# Reading a nanobody's interface with a GDSL esterase/lipase

The target is a flowering-plant GDSL esterase/lipase, or possibly one domain of it: MACTKPSKCDPDYSLQREQPRTRQIFLQEASSEVHRIFASDIIRRLYSLGARRIGVTSLPPMGCLPASVTLFGGGNAGCVERLNNDSLAFNRKLGAAADAVKRRRPDLKLVVFDIYQPLLDLVNNPTSAGFFESRRACCGTGTIETSVLCHQGAPGTCSNATGYVFWDGFHPTDAANRELADALLLQGLQLIA

Our binder starts as this nanobody: DVQLVESGGGLVQPGGSLRLSCAASGRTFEIIIYGWFRQAPGKEREFIGAILPSLNLSYYALSEKGRFTISRDNSKNTLYLQMNSLRPEDTAVYYCAAIDRYKDSPELFAYWGQGTLVTVSS

Folding the sequences together gives this model.
């Protein structure tokens, strides 16, 4: 069931009702608006409760997750460009929503931390940070396994996750998360320097 | 420990360009972020920008957009600050600094160079 209005949409909706191009554009716009409204409302509620320093993290490049490549990549080993574009569209609207909330609250320190570019950089140039595998996960077959399917004994799981960017189909390894934390620290210097 | 030594400061005319260098030595493999700061006479130290070498990412203070560029030469273990379109108000002592993941310090940037003076005047 496709959204017919931009104000309310299920972000993961894909039922086929309309022309594919028109429906996809409409769903993207509506989905981004719903997420923007939720983010804005949560921030305003926290502020009304007394919060004055709030950080929110952007979406990562969703098309680069091993599960995304496996399920939506069409046999292509590269990142799924459409999903990355959706992430960028969301992040732009999240930034705009954050700016709007700050405009009327001069004592609010609100930061949208960018996780998109740092993770994309790890995926595209893993050897610069000491990784040798950035497309497949360590766990299982390295494609879609996650949660209960993922443990040290799962068939196909790599012997050492330290060289992998992804642990499972959706999550970075501890080593990759350390690099991402350093990138967020770099962004945080603008607030505390 | 890590030692940082700035060089390349001097006198430059308004509108000119200058490239500062910061040579790092010692246990540099422990450094996560290098930064540039400046301090004009009678003013507080000002953050210019920083680089995360592992991902080759840089962040700049908004007031310095477009005129200053931070880069690093891994083979020489040297940090650079390229300054363009210099103005008299850019006159300051310029410092490089570093964040070590493991060093217990009251300041986030635990290592500092001695500074290099940049004077912008006719």

Where do they meet? The site is mostly helical. Target Leu185, Leu186 and Leu189 offer a hydrophobic patch to binder Ile33 in CDR1, Phe47 in the framework, Tyr59 in CDR2 and Phe109 in CDR3. Nearby, the target's charged Arg178, Glu179 and Asp182 meet binder Ile32, Leu52, Ser54 and Arg101, while binder Leu55 reaches target Pro118 and Leu122.

Numbering runs sequentially along each chain, without an antibody scheme. Every structure and binding effect we discuss is predicted, not measured. Each mutant is built on the best design so far and compared with it.

## 1. I33D, I51M, L57I and I99L

Could I33D, I51M, L57I and I99L weaken the interaction? Yes, they are predicted to weaken it greatly, and no reliable pose emerges. Binder Ile33 normally rests against target Leu185 and Leu186, while the other three positions only graze the surface. Burying aspartate's charge beside leucines is a plausible culprit, though four simultaneous mutations cannot establish that.

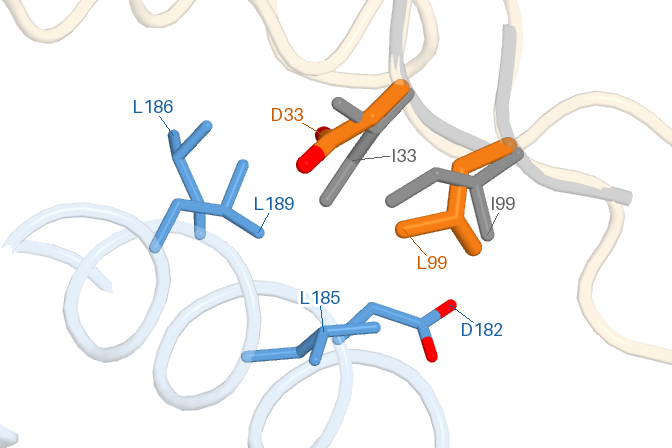
I33D and I99L are laid onto the earlier pose near target Leu185, Leu186 and Leu189, with old side chains gray, new ones orange and target residues blue. The close-ups each come from a single predicted structure, whose polar contacts are dashed; a bond that most other predictions lack is treated as absent in the text.

## 2. L52G and S54K

Do L52G and S54K help or hurt? They hurt predicted binding. In CDR2, Lys54 replaces serine's hydrogen bond to target Glu179 with a salt bridge. Gly52, however, gives up leucine's packing against target Asp182 and Ala183 and merely brushes Leu186. The lost packing may outweigh the new charge pair.

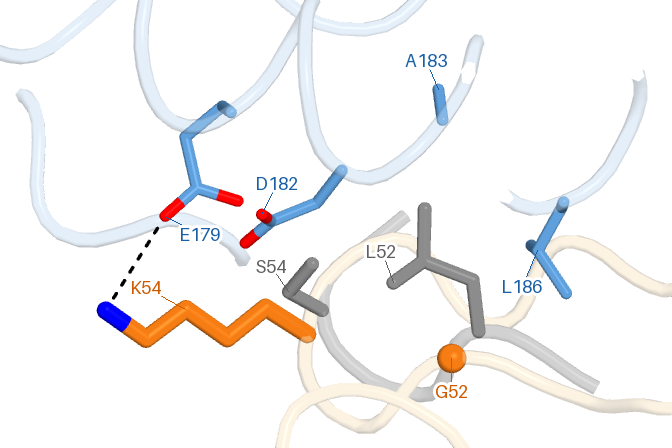
S54K and L52G appear with target Glu179, Asp182, Ala183 and Leu186.

## 3. I32Y and L52V

Are I32Y and L52V tolerated without loss of affinity? No, predicted affinity falls sharply. Both original binder residues lean on target Asp182, and enlarging one while shortening the other may spoil that fit. The mutant's placement is too uncertain to tell us more.

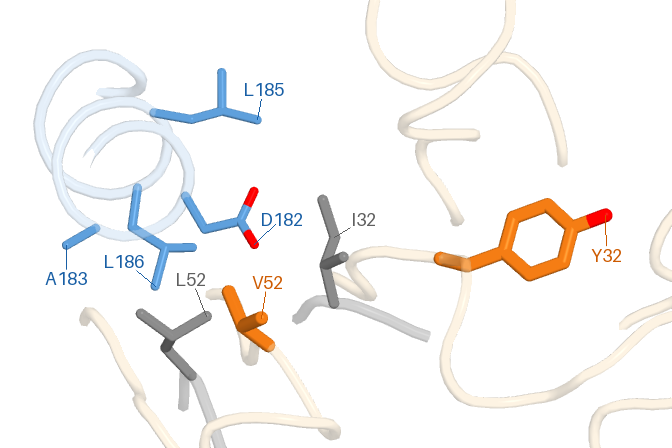
L52V and I32Y are shown beside target Asp182, Ala183, Leu185 and Leu186.

## 4. I33Q, L57F, S58F and L108F

How would you sum up I33Q, L57F, S58F and L108F? Reduced binding is predicted, in a different pose. Binder residue 33 leaves the leucine patch to hydrogen-bond with target Thr141 and Thr143. Binder Phe57 meets target Leu149, while Phe58 finds no lasting partner. In CDR3, Phe108 trades light contact with the original site for a surface including target Val69, Arg135 and Arg136. New contacts, then, need not make a better interface.

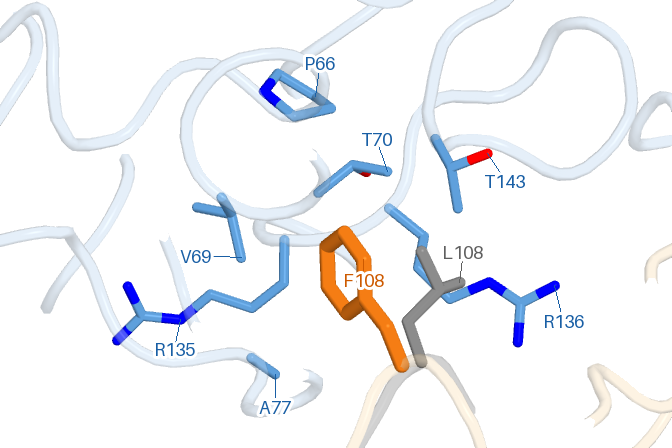
L108F appears near target Val69, Ala77, Arg135 and Arg136, with the old binder laid onto the new pose.

## 5. I33F

Could I33F alone weaken the interaction? Yes, we expect it to, and the pose becomes uncertain. Phenylalanine is hydrophobic like the isoleucine it replaces, so the fit against target Leu185 and Leu186 probably depends on size and shape too.

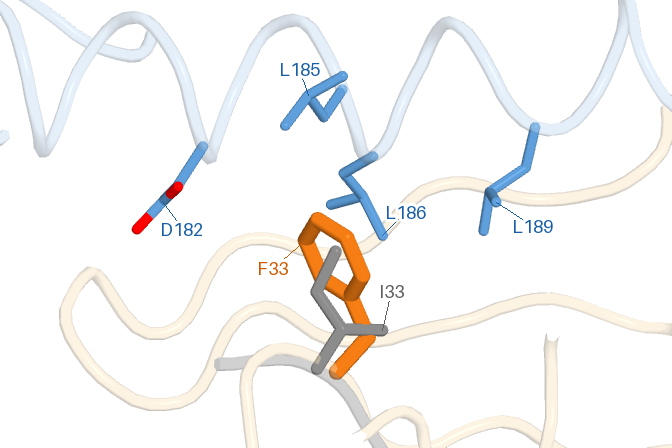
I33F is shown with target Asp182, Leu185, Leu186 and Leu189.

## 6. R101N

Does R101N help or hurt? Neither, by prediction. In CDR3, Arg101 forms a salt bridge with target Asp182 but also lies against the positive Arg178. Asparagine loses the bridge and only skims Arg178, so perhaps an attraction and a repulsion disappear together. Arg101 stays.

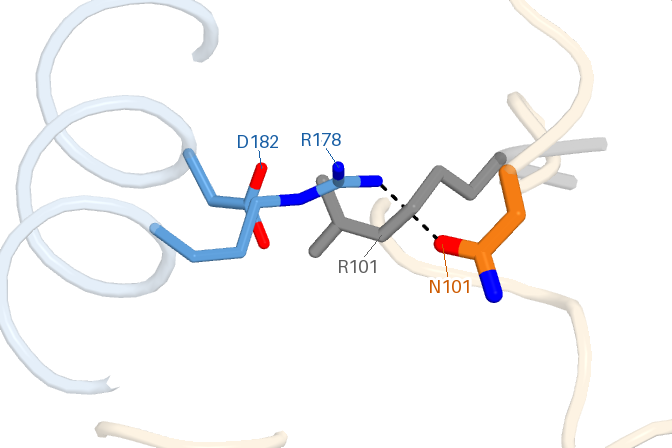
R101N appears beside target Arg178 and Asp182.

## 7. I33M, L52V, S54N and Y59R

Can the binder tolerate I33M, L52V, S54N and Y59R? No, computed affinity drops steeply, with no dependable pose. All four original side chains contact the target. Replacing Tyr59's ring with a charged group beside target Leu186 may be costly, but we cannot separate that from the rest.

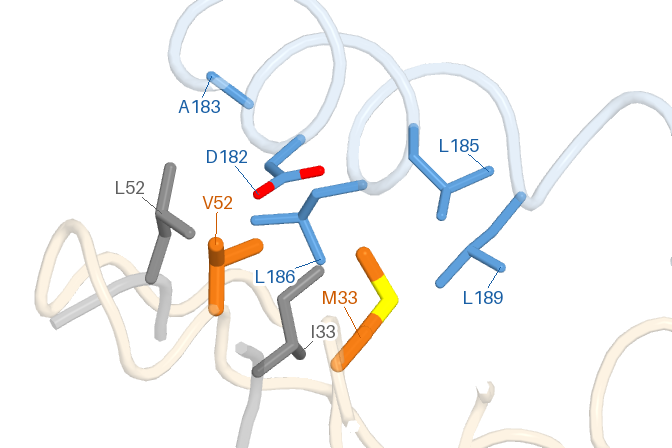
I33M and L52V are drawn with target Asp182, Ala183, Leu185, Leu186 and Leu189.

## 8. A50D, L52V, L55Y and Y59F

What do A50D, L52V, L55Y and Y59F mean for binding? A large predicted reduction, with the pose unresolved. Binder Ala50 lies just within reach of target Leu186 and Leu189, poor company for aspartate. The other mutations alter three CDR2 packing residues, so any of the four could contribute.

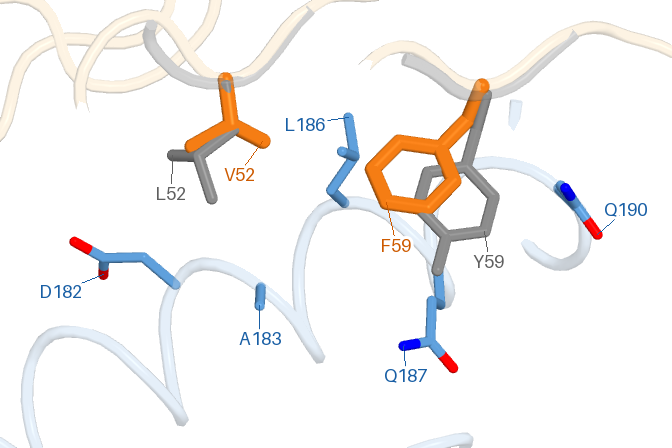
Y59F and L52V are laid onto the earlier pose near target Asp182, Ala183, Leu186 and Gln190.

## 9. I33V, L52F, S54R and S58R

Could I33V, L52F, S54R and S58R weaken the interaction? Yes, severely, according to the prediction. Shrinking binder Ile33 may leave a gap at target Leu185 and Leu186, while enlarging binder Leu52 may crowd target Asp182 and Ala183. Without a trustworthy pose, we cannot judge these ideas or either arginine.

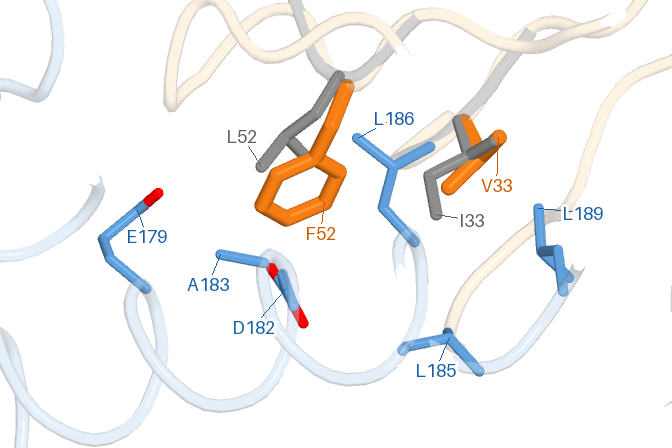
L52F and I33V are overlaid on the earlier pose beside target Asp182, Ala183, Leu185 and Leu186.

## 10. E30G, S54R, L57M and Y59F

Do E30G, S54R, L57M and Y59F help or hurt? They help predicted binding, and all four carry forward. Where serine offers a hydrogen bond, binder Arg54 makes a salt bridge to target Glu179 and also hydrogen-bonds to the backbone of Ala129. The binder's flexible Met57 settles against target Ala183, which leucine only grazes. Binder Phe59 keeps target Leu186 and Gln190 and adds Leu189. Position 30 has no stable contact either way. The CDR2 contacts plausibly explain the gain, but this mutant singles out none.

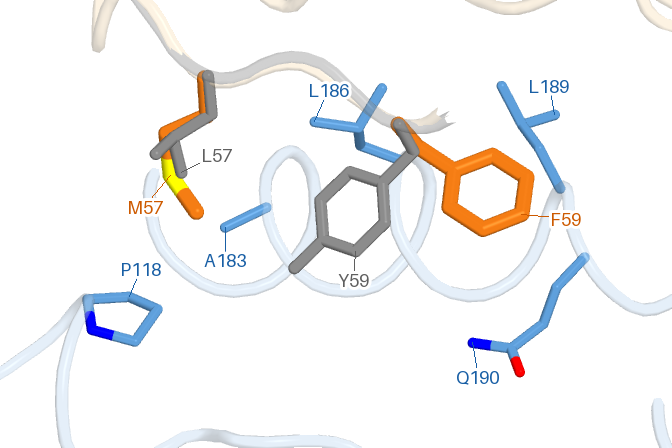
Y59F and L57M appear near target Ala183, Leu186, Leu189 and Gln190, with the old binder laid onto the new pose.

## 11. L55I

Is L55I tolerated without loss of affinity? Yes, and predicted affinity even improves. Binder Leu55 by now only brushes target Glu179 and Ala183. Isoleucine, branching closer to the backbone, nestles against target Pro118, Asp121, Leu122 and Glu179. Binder Leu52 and Met57 also gain packing on target Leu186, suggesting that the whole loop sits better. This becomes the best design so far.

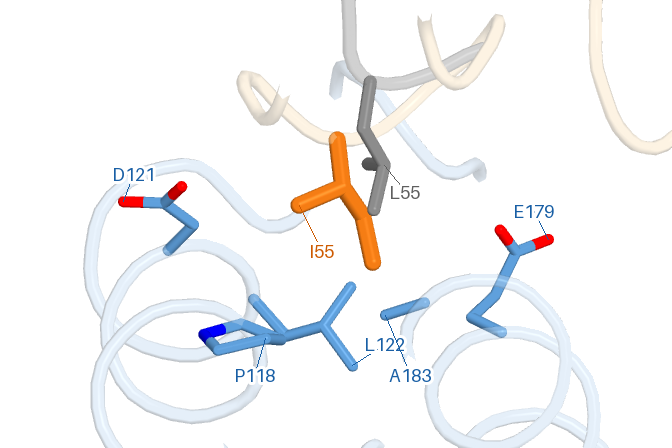
L55I is shown among target Pro118, Asp121, Leu122, Glu179 and Ala183.

## 12. F59Y

What is the consequence of F59Y, which restores a single hydroxyl? Greatly reduced binding is predicted. The binder's ring still meets target Leu186 and Gln190 but loses Leu189. A hydroxyl is expensive to bury without a hydrogen-bond partner, which may explain why this leucine patch favors phenylalanine.

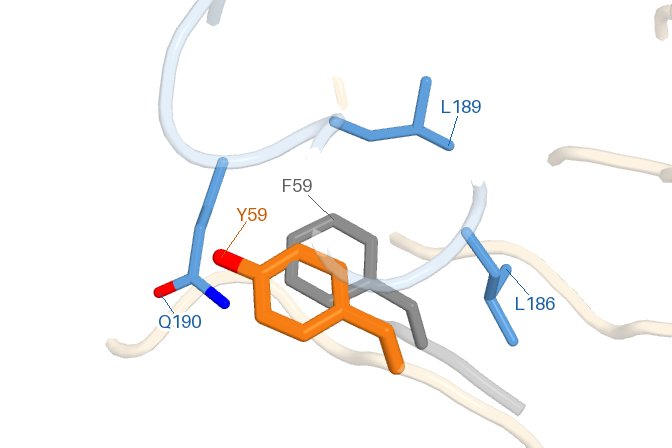
F59Y appears against target Leu186, Leu189 and Gln190.

## 13. S58T and F59Y

Could S58T together with F59Y weaken the interaction? Yes, it is expected to. Binder Thr58, like serine, scarcely reaches target Leu186, and Tyr59 again loses target Leu189. Elsewhere, binder Arg54 loses a salt bridge to target Asp182, and binder Leu52 and Ile55 shed some packing. Given mutant 12, tyrosine is the likelier cause.

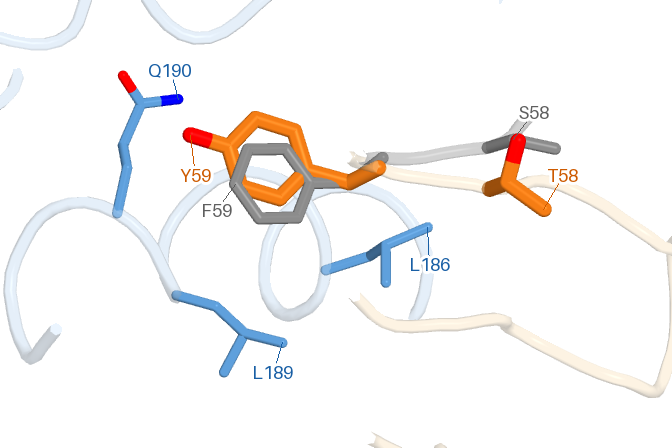
F59Y and S58T are drawn with target Leu186, Leu189 and Gln190.

## 14. N56P, M57L, F59Y and Y102D

Do N56P, M57L, F59Y and Y102D help or hurt? They hurt modelled binding badly. Binder Met57 spans target Pro118, Ala183, Leu186 and Gln187, whereas leucine retains only Pro118. Tyrosine once more forfeits target Leu189. Binder Pro56 and Asp102 make no persistent contact, so thinner packing at 57 and 59 is the readiest explanation.

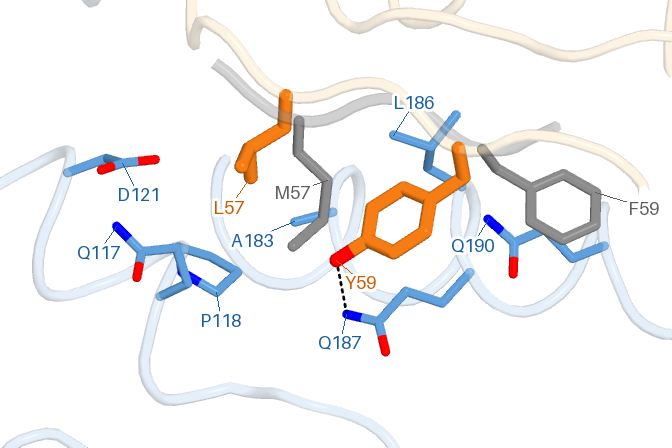
M57L and F59Y appear near target Pro118, Ala183, Leu186, Gln187 and Gln190.

## 15. N56P

Is N56P tolerated on its own? Yes, with predicted affinity about unchanged. Proline rests against target Asp121, which asparagine hardly reaches, and binder Arg54 gains a backbone hydrogen bond to target Ser128. These additions bring no clear benefit, so the best design so far keeps Asn56.

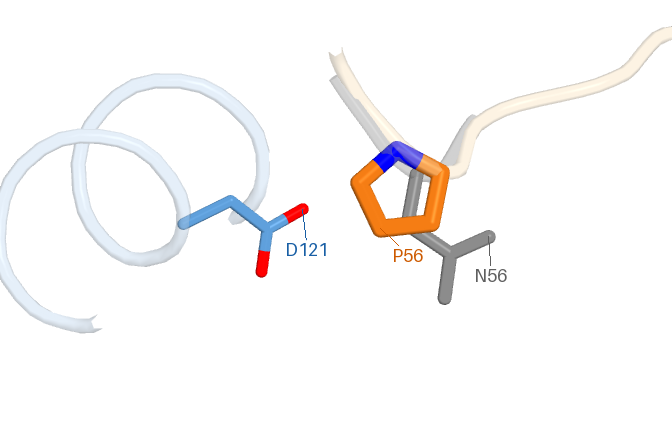
N56P is shown beside target Asp121.

## 16. I55L and N56P

How would you summarise I55L combined with N56P? Enhanced binding is predicted, and both mutations carry forward. Binder Pro56 again meets target Asp121, while Leu55 keeps only target Leu122 among isoleucine's partners. The contacts do not explain the gain. Since isoleucine is favored beside Asn56 and leucine beside Pro56, proline's restricted backbone may change which neighbor fits.

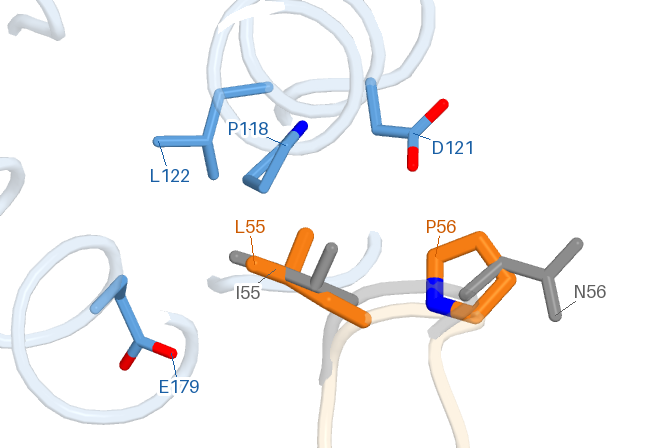
I55L and N56P appear with target Pro118, Asp121, Leu122 and Glu179.

## 17. P53W

Could P53W weaken the interaction? Unlikely; predicted binding stays similar. Neither residue at this CDR2 position holds a contact with the target, which may be why the bulk is accepted. Other changes may cancel: binder Phe109 gains target Leu189, for example, while binder Leu52 loses target Leu186. Pro53 stays.

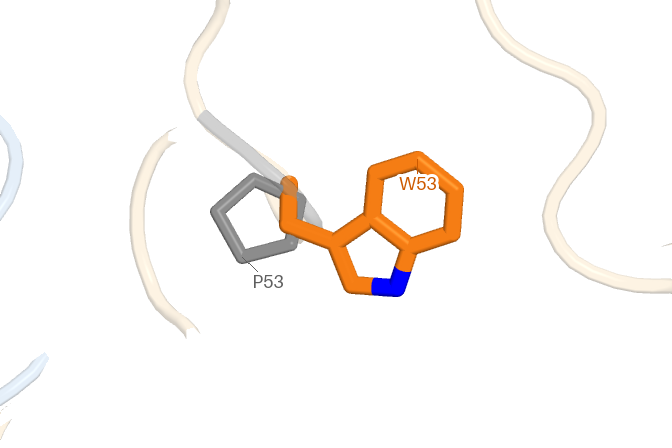
P53W is shown with no target residue close enough to draw.

## 18. I51T and L52G

Do I51T and L52G help or hurt? They hurt predicted binding greatly, leaving no convincing pose. Binder Ile51 only skims target Leu186, but Leu52 fits against target Asp182, Ala183 and Leu186. Glycine removes that side chain and may loosen CDR2, although threonine could share the blame.

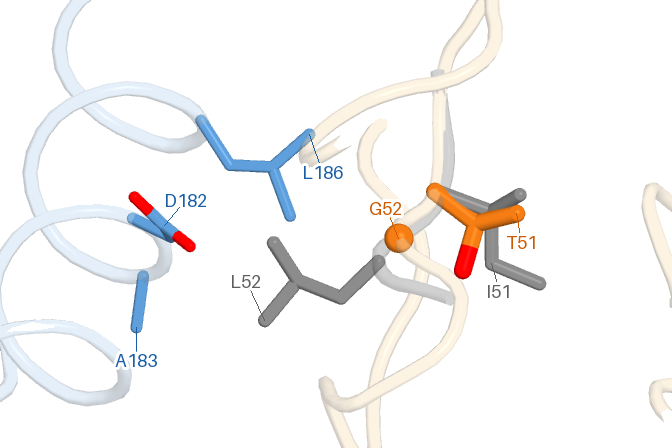
L52G and I51T are laid onto the earlier pose near target Asp182, Ala183 and Leu186.

## What does this target want from a binder?

The best design overall is mutant 16, which differs from the start by E30G, S54R, N56P, L57M and Y59F. It is predicted to bind far better than the start, with a confidently modelled interface.

Its sequence is: DVQLVESGGGLVQPGGSLRLSCAASGRTFGIIIYGWFRQAPGKEREFIGAILPRLPMSFYALSEKGRFTISRDNSKNTLYLQMNSLRPEDTAVYYCAAIDRYKDSPELFAYWGQGTLVTVSS

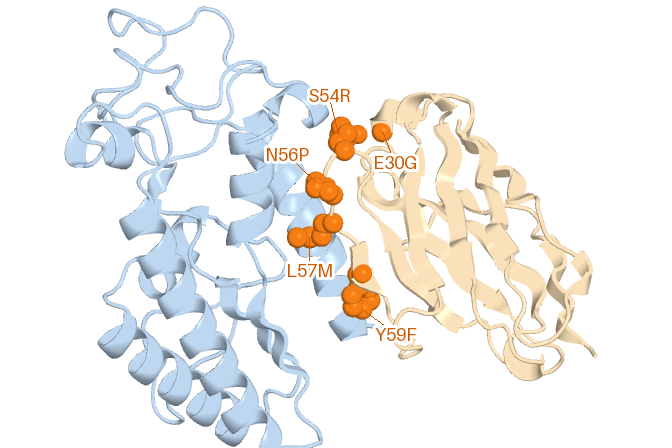
The whole final complex shows the target in pale blue and the binder in pale orange, with side chains that differ from the start as orange spheres.

The predictions favor close hydrophobic cover for target Leu185, Leu186 and Leu189, supplied by the binder's branched Ile33 and aromatic Phe47 and Phe59. The clearest single preference is phenylalanine over tyrosine at 59. Binder Leu52 and the flexible Met57 extend the packing over target Ala183, though both are only ever changed alongside other residues.

At the charged edge, the favored design pairs binder Arg54 with target Glu179 and Asp182. Binder Ile32 and Arg101 also meet Asp182, although asparagine serves about as well at 101. Toward target Asp121 and Leu122, the predictions favor binder Leu55 and Pro56 as a pair.

What should we avoid? The predictions argue directly against a hydroxyl on the ring at binder position 59 and against phenylalanine at 33. More tentatively, because the evidence comes from combined mutations, they discourage removing or resizing the Leu52 side chain and placing charge against the target's leucine patch.